Tuning a nanobody against the molybdopterin synthase sulfur carrier subunit

The target was the sulfur carrier subunit of molybdopterin synthase from Xanthomonadales, a small protein that delivers sulfur during molybdenum cofactor synthesis.

Target sequence: MSVTVTVLYFASLREAAGIEREQVQTAAADLRALYAELDARHGLRWPSQRLRVAVDGAFVGWDDALREGSEVVFIPPVSGG

Starting nanobody (VHH) sequence: EVQLVESGGGLVQAGGSLRLSCAASGFTSSFDSMDWYRQAPGKQRVVVASILENGITAYSNSVKGRFTISRDNAKNTVYLQMNSLKPEDTAVYYCAAGRYDPRTGDYPDYWGQGTQVTVSS

Predicted complex (target, then binder):
């Protein structure tokens, strides 16, 4: 039921987490739940609504499921213009 | 002041290639991210590609495998190599950049003026 993913942190998220990357074993059903788990662990600054998320080099949705061995990147806020 | 200036747009036949450039000036440190967005007529501006401070890249599914974002830190320039172009890639392409300021808590972002890409059949 759990998967292992690699999470990369940048900018203010890296400063909040205190690390640039980590391997995470998680039972989170989707990327939104993963982010909530990591926010609880590290005290990340931004709600997921203000971020983008990418998996293995592709922008994805917050409700997409996690995949074993994937690389997850939370991309800090950029206003949409 | 920070300025972003795009270049390299134009008219190209389907299947062709273009390379966009975005020259950044007026900043003292690297951006946390630099992005390419595009806006087709009558549509919202959407992200196409991002490159982060450590070189990690991300792409929309519609362009992954065809477009490549890259950065030349010595020239303060980000590029978008666009291959296998399709008519649906027709849009104004914008360069954007952002940097978190921990002193103020702000995350100001900067936008270029846009460059037109038109792909004919």
């Amino acid at each position: 039921m759990s998967v292992t993913v690699t999470v990369l942190y940048f900018a203010s998220l890296r400063e909040a987490a205190g690390i640039e990357r980590e391997q995470v074993q998680t039972a989170a059903a989707d990327l939104r739940a993963l982010y909530a788990e990591l926010d609880a662990r590290h005290g990340l600054r931004w709600p997921s609504q203000r971020l983008r998320v990418a998996v293995d080099g592709a922008f994805v949705g917050w409700d997409d499921a996690l995949r074993e061995g994937s690389e997850v990147v939370f991309i800090p806020p950029v206003s949409g213009g | 002041e920070v300025q972003l200036v795009e270049s390299g747009g134009g008219l190209v036949q389907a299947g062709g290639s273009l390379r966009l450039s975005c020259a950044a000036s007026g900043f003292t440190s690297s951006f946390d991210s630099m992005d390419w967005y595009r806006q087709a007529p009558g549509k919202q501006r959407v992200v196409v590609a991002s490159i982060l401070e450590n070189g990690i890249t991300a792409y929309s599914n519609s362009v992954k495998g065809r477009f490549t974002i890259s950065r030349d830190n010595a020239k303060n320039t980000v590029y978008l190599q666009m291959n296998s172009l399709k008519p649906e890639d027709t849009a104004v392409y914008y360069c954007a950049a952002g940097r978190y300021d921990p002193r103020t808590g702000d995350y100001p972002d900067y936008w270029g003026q846009g460059t037109q890409v038109t792909v004919s059949s």

The site on the target spanned strand residues such as L8, R52, E71 and I75, helical S12, R14 and E15, the loops bearing F10 and F59, and the tail from P76 to G81. Numbering here is sequential along each chain and follows no antibody scheme.

All structures and outcomes were computed, and none was measured. Each variant was made from the best design so far, called the baseline, which at first was the starting nanobody.

1. The first variant combined D35M in CDR1 with Y100K and Y107A in CDR3. D35 had grazed target V78, Y100 had rested on target S12 and W46 and hydrogen-bonded to target R45, and Y107 had lain against target P76. In this binder, the mutations were predicted to reduce binding. M35 only brushed the target, and neither K100 nor A107 held a stable contact, so losing the tyrosine contacts was the likely cost.

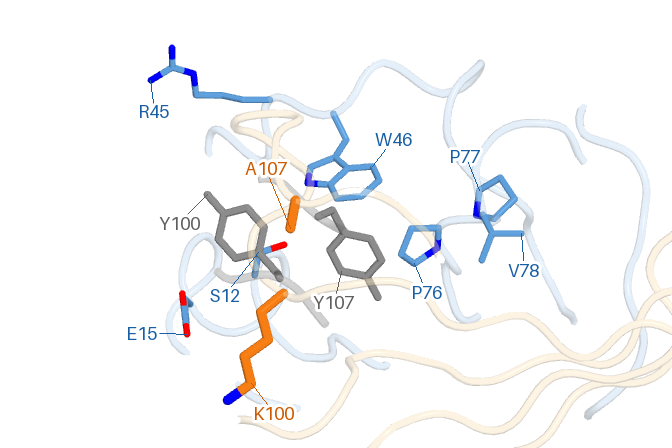
Y100K and Y107A are shown near target S12, R45, W46 and P76, with old side chains gray, new ones orange and target residues blue. Each close-up shows one of several predicted models, with close polar atoms joined by dashes; some don't hold up in repeat predictions, and the text doesn't count them.

2. Y59E in CDR2 came with Y100N and Y107F. Y59 had formed backbone hydrogen bonds with target G57 and F59, while the CDR3 tyrosines had met target S12, R45, W46 and P76. With these mutations applied, contact with the target was expected to weaken. E59 kept the backbone pairing and N100 still reached target S12 and W46, but the contacts with target R45 and P76 disappeared. Binder K64 and D109 also lost hydrogen bonds to the target backbone, suggesting an accumulation of small losses.

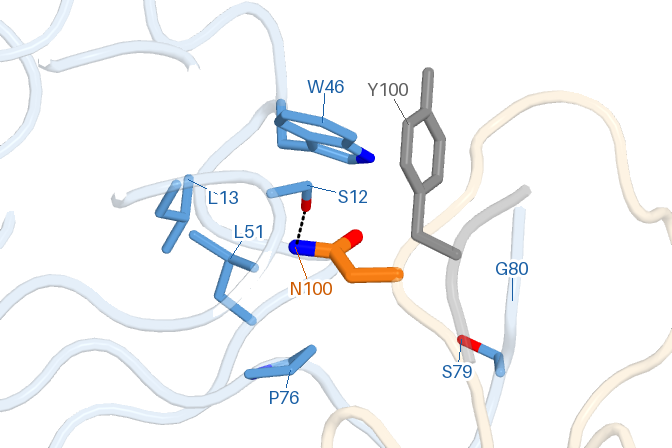
Y100N is shown near target S12 and W46, with the old binder laid onto the new pose.

3. D35L and I56S changed a CDR1 residue that had skimmed target V78 and a CDR2 residue that had leaned on target L8. Against the baseline, the pair was predicted to leave a much poorer binder. L35 settled against target V78, but S56 scarcely reached target L8 and F10. Serine may have been too short to cover that nonpolar patch, although neither mutation was tested alone.

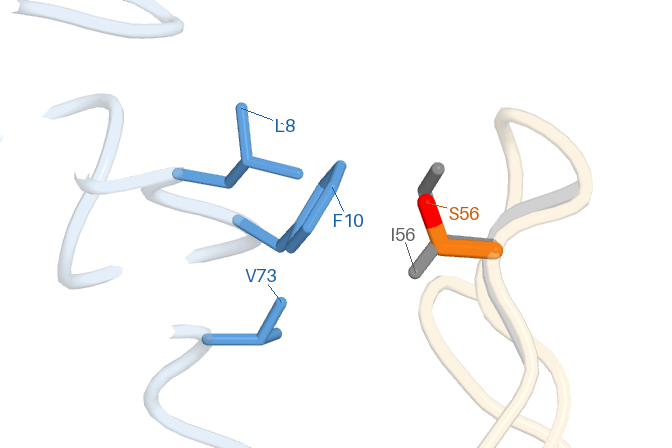
I56S is shown with target L8, F10 and V73.

4. A58L and Y59L altered neighbors in CDR2, where A58 had sat against target F59 and Y59 had paired with the target backbone. Compared with the baseline, they produced far looser predicted binding. The pairing survived and L58 reached target A54, G57, F59 and I75, but binder I56 left target L8, and binder K64 stopped packing against target G57 and A58. The extra bulk at position 58 may have displaced nearby contacts.

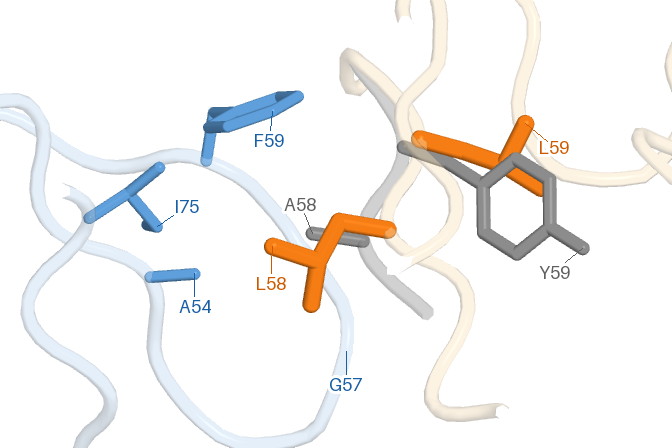
A58L and Y59L are shown with target A54, G57, F59 and I75.

5. E53Y and T57Y put tyrosines into CDR2, where E53 had lightly touched target F10 and R14, and T57 target G57. In this binder, they reduced predicted binding. Y53 lay against target F10, Y57 stayed peripheral, and new polar contacts formed with target R52 and E20. However, binder D32 left target A11 and binder D109 lost its bond to the backbone of target S79. This mixed exchange did not clearly explain the result.

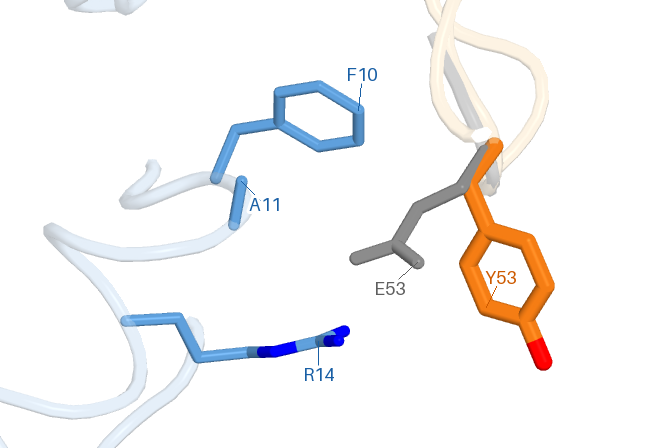
E53Y is shown with target F10, A11 and R14.

6. D32E, L52R and Y59F came together. D32 in CDR1 had touched target A11, L52 in CDR2 had nestled against target F10 and I75, and Y59 had supplied the backbone pairing. When they were applied, contact was expected to weaken sharply. The binder could not be placed reliably, so no new contacts could be read. Putting a charged arginine against a hydrophobic patch was a plausible cause.

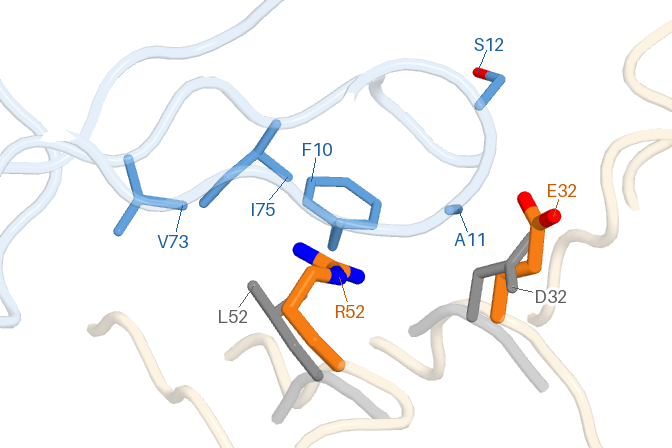
L52R and D32E are shown with target F10, A11 and I75.

7. E53W was paired with D109F in CDR3. E53 had grazed target F10 and R14, while D109 had packed against target V78 and S79 and hydrogen-bonded to the latter. Against the baseline, the result was predicted to be a poorer binder. W53 lay on target F10 and R14, but F109 retained only target V78. A phenylalanine side chain lacks the oxygen atoms that could bond to target S79, which probably contributed.

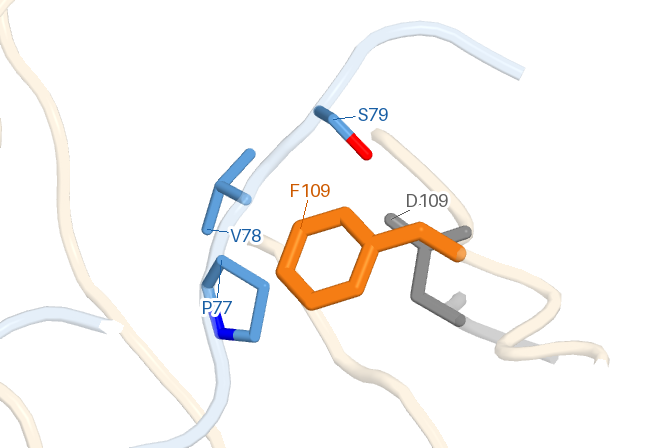
D109F is shown with target P77, V78 and S79.

8. L52W and N54Y enlarged CDR2 residues that had both touched target F10, with L52 also meeting target I75. Relative to the baseline, they gave much looser modelled binding. W52 kept leucine's partners and added target P76, while Y54 left target F10 to hydrogen-bond with target E20. The contacts did not account for so large a drop, though the rings may have been too bulky here.

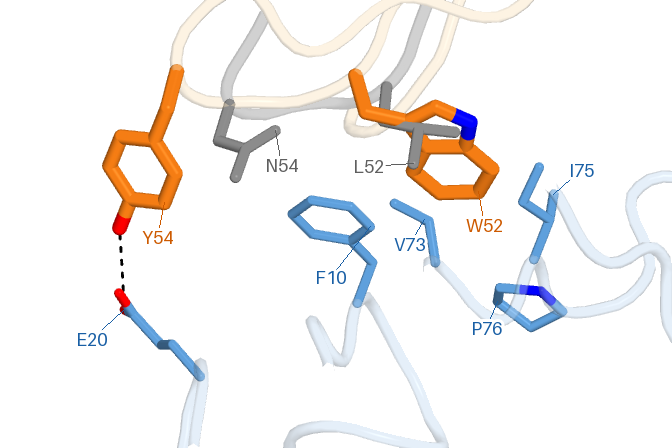
L52W and N54Y are shown with target F10, E20, I75 and P76.

9. D35Y and E53W replaced acidic residues with only faint contacts, D35 to target V78 and E53 to target F10 and R14. In this binder, the pair was computed to reduce binding. Y35 packed against target I75 and V78 and bonded to the backbone of target P76, while W53 met target F10. These gains left the decline unexplained, a reminder that added contact need not improve a design.

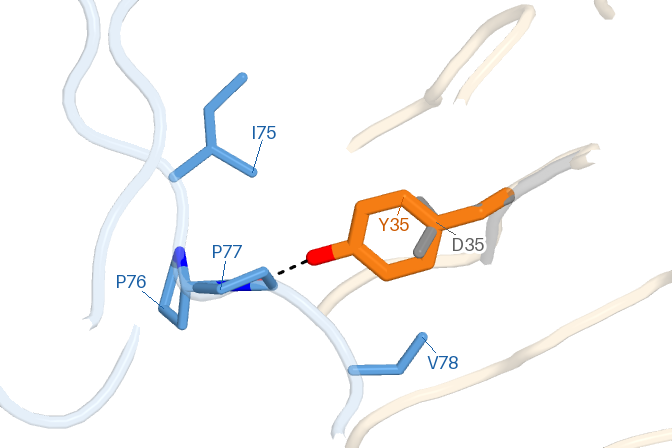
D35Y is shown with target I75, P76 and V78.

10. A58L was combined with Y107I. Binder A58 had rested on target F59, and Y107 on target P76. With both applied, contact with the target was expected to weaken. L58 again spread across target A54, G57, F59 and I75, and binder I56 again lost target L8, supporting the idea that leucine crowded this spot. I107 merely brushed target V78, so the lost proline contact may also have mattered.

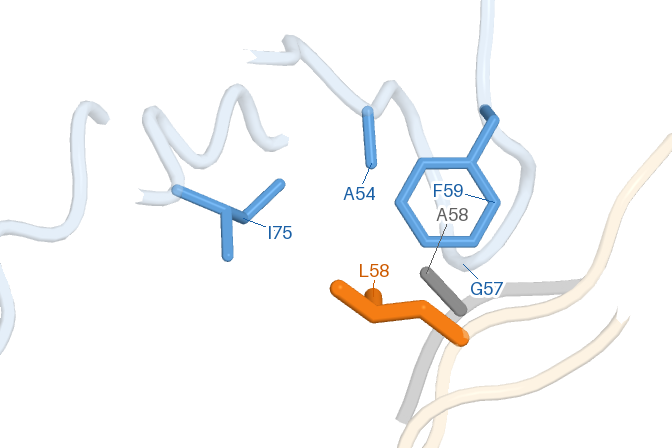
A58L is shown with target A54, G57, F59 and I75.

11. S33T in CDR1 accompanied Y59T. S33 had skimmed target V78, and Y59 had paired with target G57 and F59. Against the baseline, predicted binding was about unchanged, and the variant was not kept. T33 lightly touched target I75, P76 and V78, while binder D35 gained a salt bridge to target R52 and binder K64 lost contacts. T59 preserved the pairing, as expected of hydrogen bonds made through the main chain.

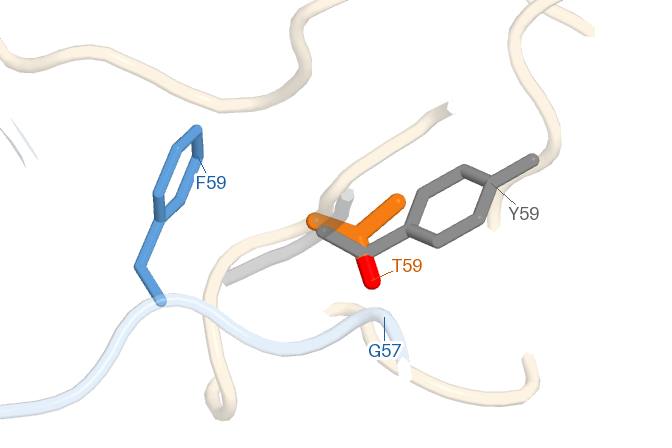
Y59T is shown with target G57 and F59.

12. S50I, A58L and Y59W all enlarged CDR2 residues around target F59, which S50 had grazed, A58 had packed against and Y59 had bonded to through its backbone. Compared with the baseline, they produced far looser predicted binding. Each new side chain found target surface, but binder K64 lost its hold on target D56 and G57. Every variant containing A58L had fared worse, suggesting limited room there, although that mutation was never isolated.

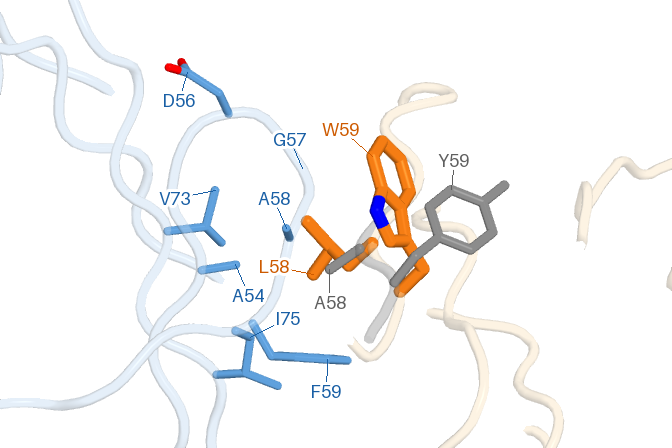
A58L and Y59W are shown with target D56, G57, A58 and F59.

13. S33I and D35L in CDR1 were joined by L52D. S33 and D35 had just reached target V78, whereas L52 had lain against target F10 and I75. In this binder, the set was predicted to reduce binding greatly. No dependable model of the complex emerged. As in variant 6, a charge had replaced L52, suggesting that the hydrophobic patch tolerated neither sign.

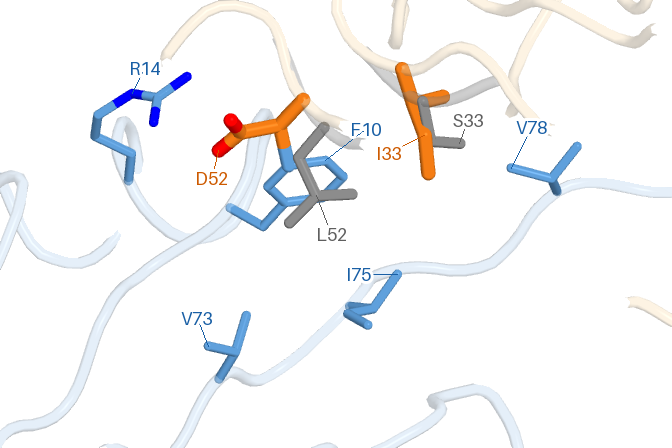
L52D and S33I are shown with target F10, I75 and V78.

14. S50F, E53W and N54Q reworked CDR2. S50 had brushed target F59, E53 had brushed target F10 and R14, and N54 had rested on target F10. When they were applied, contact was expected to weaken substantially. F50 reached target F10 and I75, but W53 had no lasting partner and Q54 hardly met target E20. Binder D32 also left target A11, so the larger residues may have shifted how the loops sat.

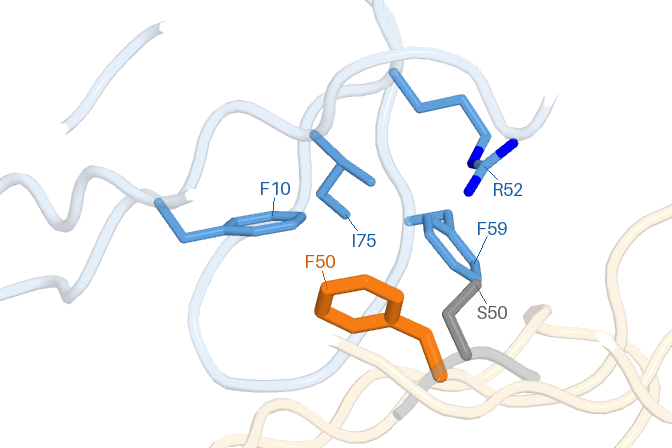
S50F is shown with target F10, R52, F59 and I75.

15. S33I was paired with L52M. S33 had grazed target V78, and L52 had packed against target F10 and I75. Against the baseline, the pair was predicted to make a better binder, and it became the new baseline. I33 packed against target F10 and V78, M52 kept leucine's partners, and binder D35 gained a salt bridge to target R52. Flexible, uncharged methionine and the larger isoleucine probably covered the hydrophobic patch together. This also suggested that S33I had not been the main problem in variant 13.

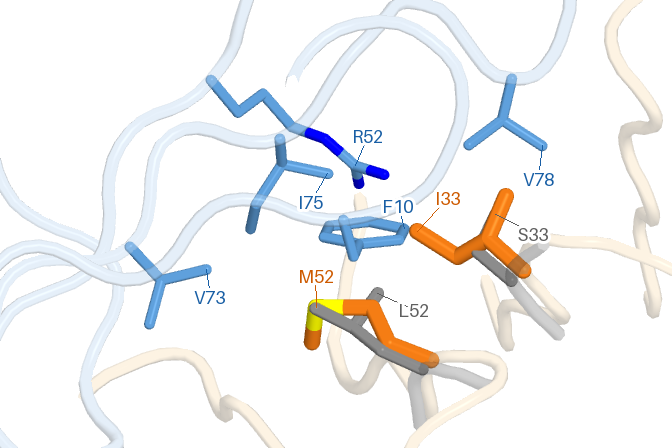
L52M and S33I are shown with target F10, R52, I75 and V78.

16. T57Y and D106E were made on that new baseline, where T57 had skimmed target G57 and D106 in CDR3 had formed a salt bridge with target R50. By comparison, they produced looser predicted binding. Y57 added no firm contact, and E106 lost the bridge, only brushing target W46. Glutamate kept the charge, but its extra length may have misplaced the carboxylate.

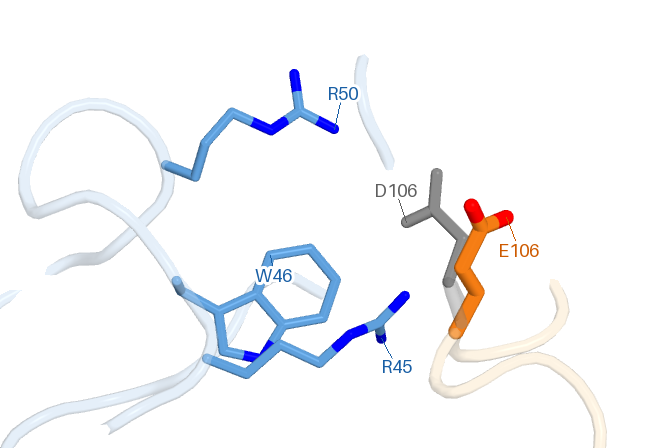
D106E is shown with target R45, W46 and R50.

17. G98I and D109S changed CDR3, where G98 had faintly touched target V78 and D109, in this baseline, had only packed against target S79. In this binder, the mutations were predicted to boost binding, and both were carried forward. I98 lay against target P76 and V78, while S109 touched target V78 and hydrogen-bonded to the side chain and backbone of target S79. Binder D32 traded target A11 for a salt bridge with target R14. A nonpolar residue alongside a small polar one seemed to match the tail's mixed chemistry.

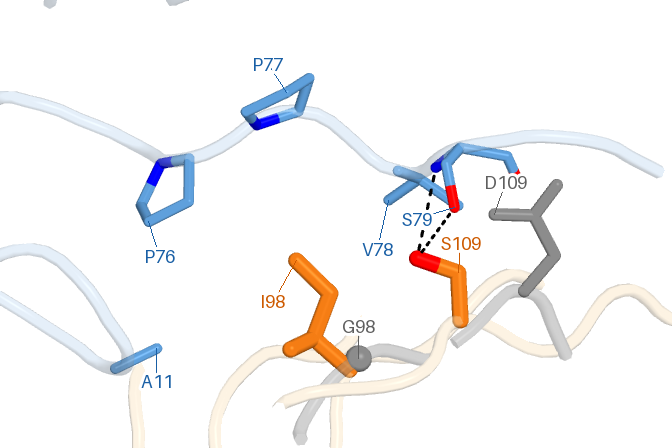
D109S and G98I are shown near target P76, V78 and S79, with the old binder laid onto the new pose.

18. E53I, I56R and Y107D were made together. In the baseline, E53 had touched target F10 and formed a salt bridge with target R14, I56 had rested on target L8 and F10, and Y107 had met target A11 and S12. With the mutations applied, contact was expected to strengthen, and the variant became the baseline. R56 kept target L8 and added a salt bridge to target E71, while D107 hydrogen-bonded to the side chain and backbone of target S12. These gains probably outweighed the bridge lost at I53, which only grazed the target.

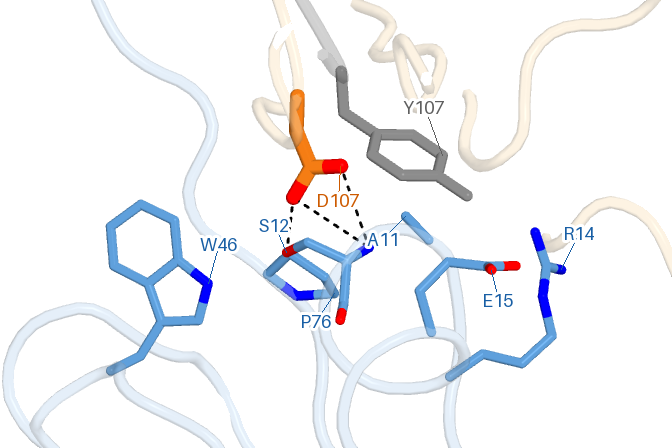
Y107D is shown with target A11, S12, R14 and E15.

The best design overall was variant 18, carrying S33I, L52M, E53I, I56R, G98I, Y107D and D109S. It was predicted to bind far better than the start, with a confidently modelled interface.

Final sequence: EVQLVESGGGLVQAGGSLRLSCAASGFTSSFDIMDWYRQAPGKQRVVVASIMINGRTAYSNSVKGRFTISRDNAKNTVYLQMNSLKPEDTAVYYCAAIRYDPRTGDDPSYWGQGTQVTVSS

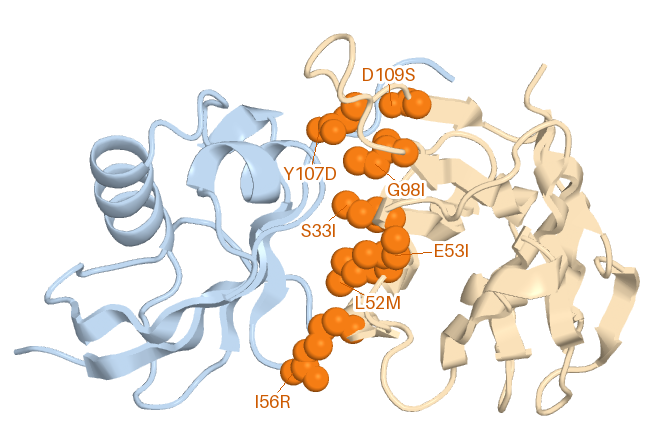
The whole final complex is shown with the target pale blue, the binder pale orange and the side chains that differ from the start as orange spheres.

The predictions favored a binder with medium-sized nonpolar side chains at the center: I33 and M52 against target F10, with I33 extending to target I75 and P76, and I98 against target P76 and V78. Around them, they favored well-placed polar groups. Binder D32, D35 and R56 formed salt bridges with target R14, R52 and E71 respectively, and R56 was long enough to cover target L8 as well. Short D107 and S109 hydrogen-bonded to target S12 and S79, while binder Y100 lay along target A11, S12 and E15, and framework W111 held the end of the tail. Near target F59, the preferred binder kept small residues at positions 50 and 58, and the backbone pairing at position 59 survived several different side chains.

The predictions disfavored variants with a charge or tryptophan at binder position 52, bulk at 50 or 58, serine at 56, aromatic rings at 53, 57 or 109, or a hydrophobic replacement for D35. Because mutations always came in groups, these preferences remained inferences. Across the series, simply enlarging side chains often added contacts while lowering predicted binding, and the favored designs matched size and chemistry to each patch of the target.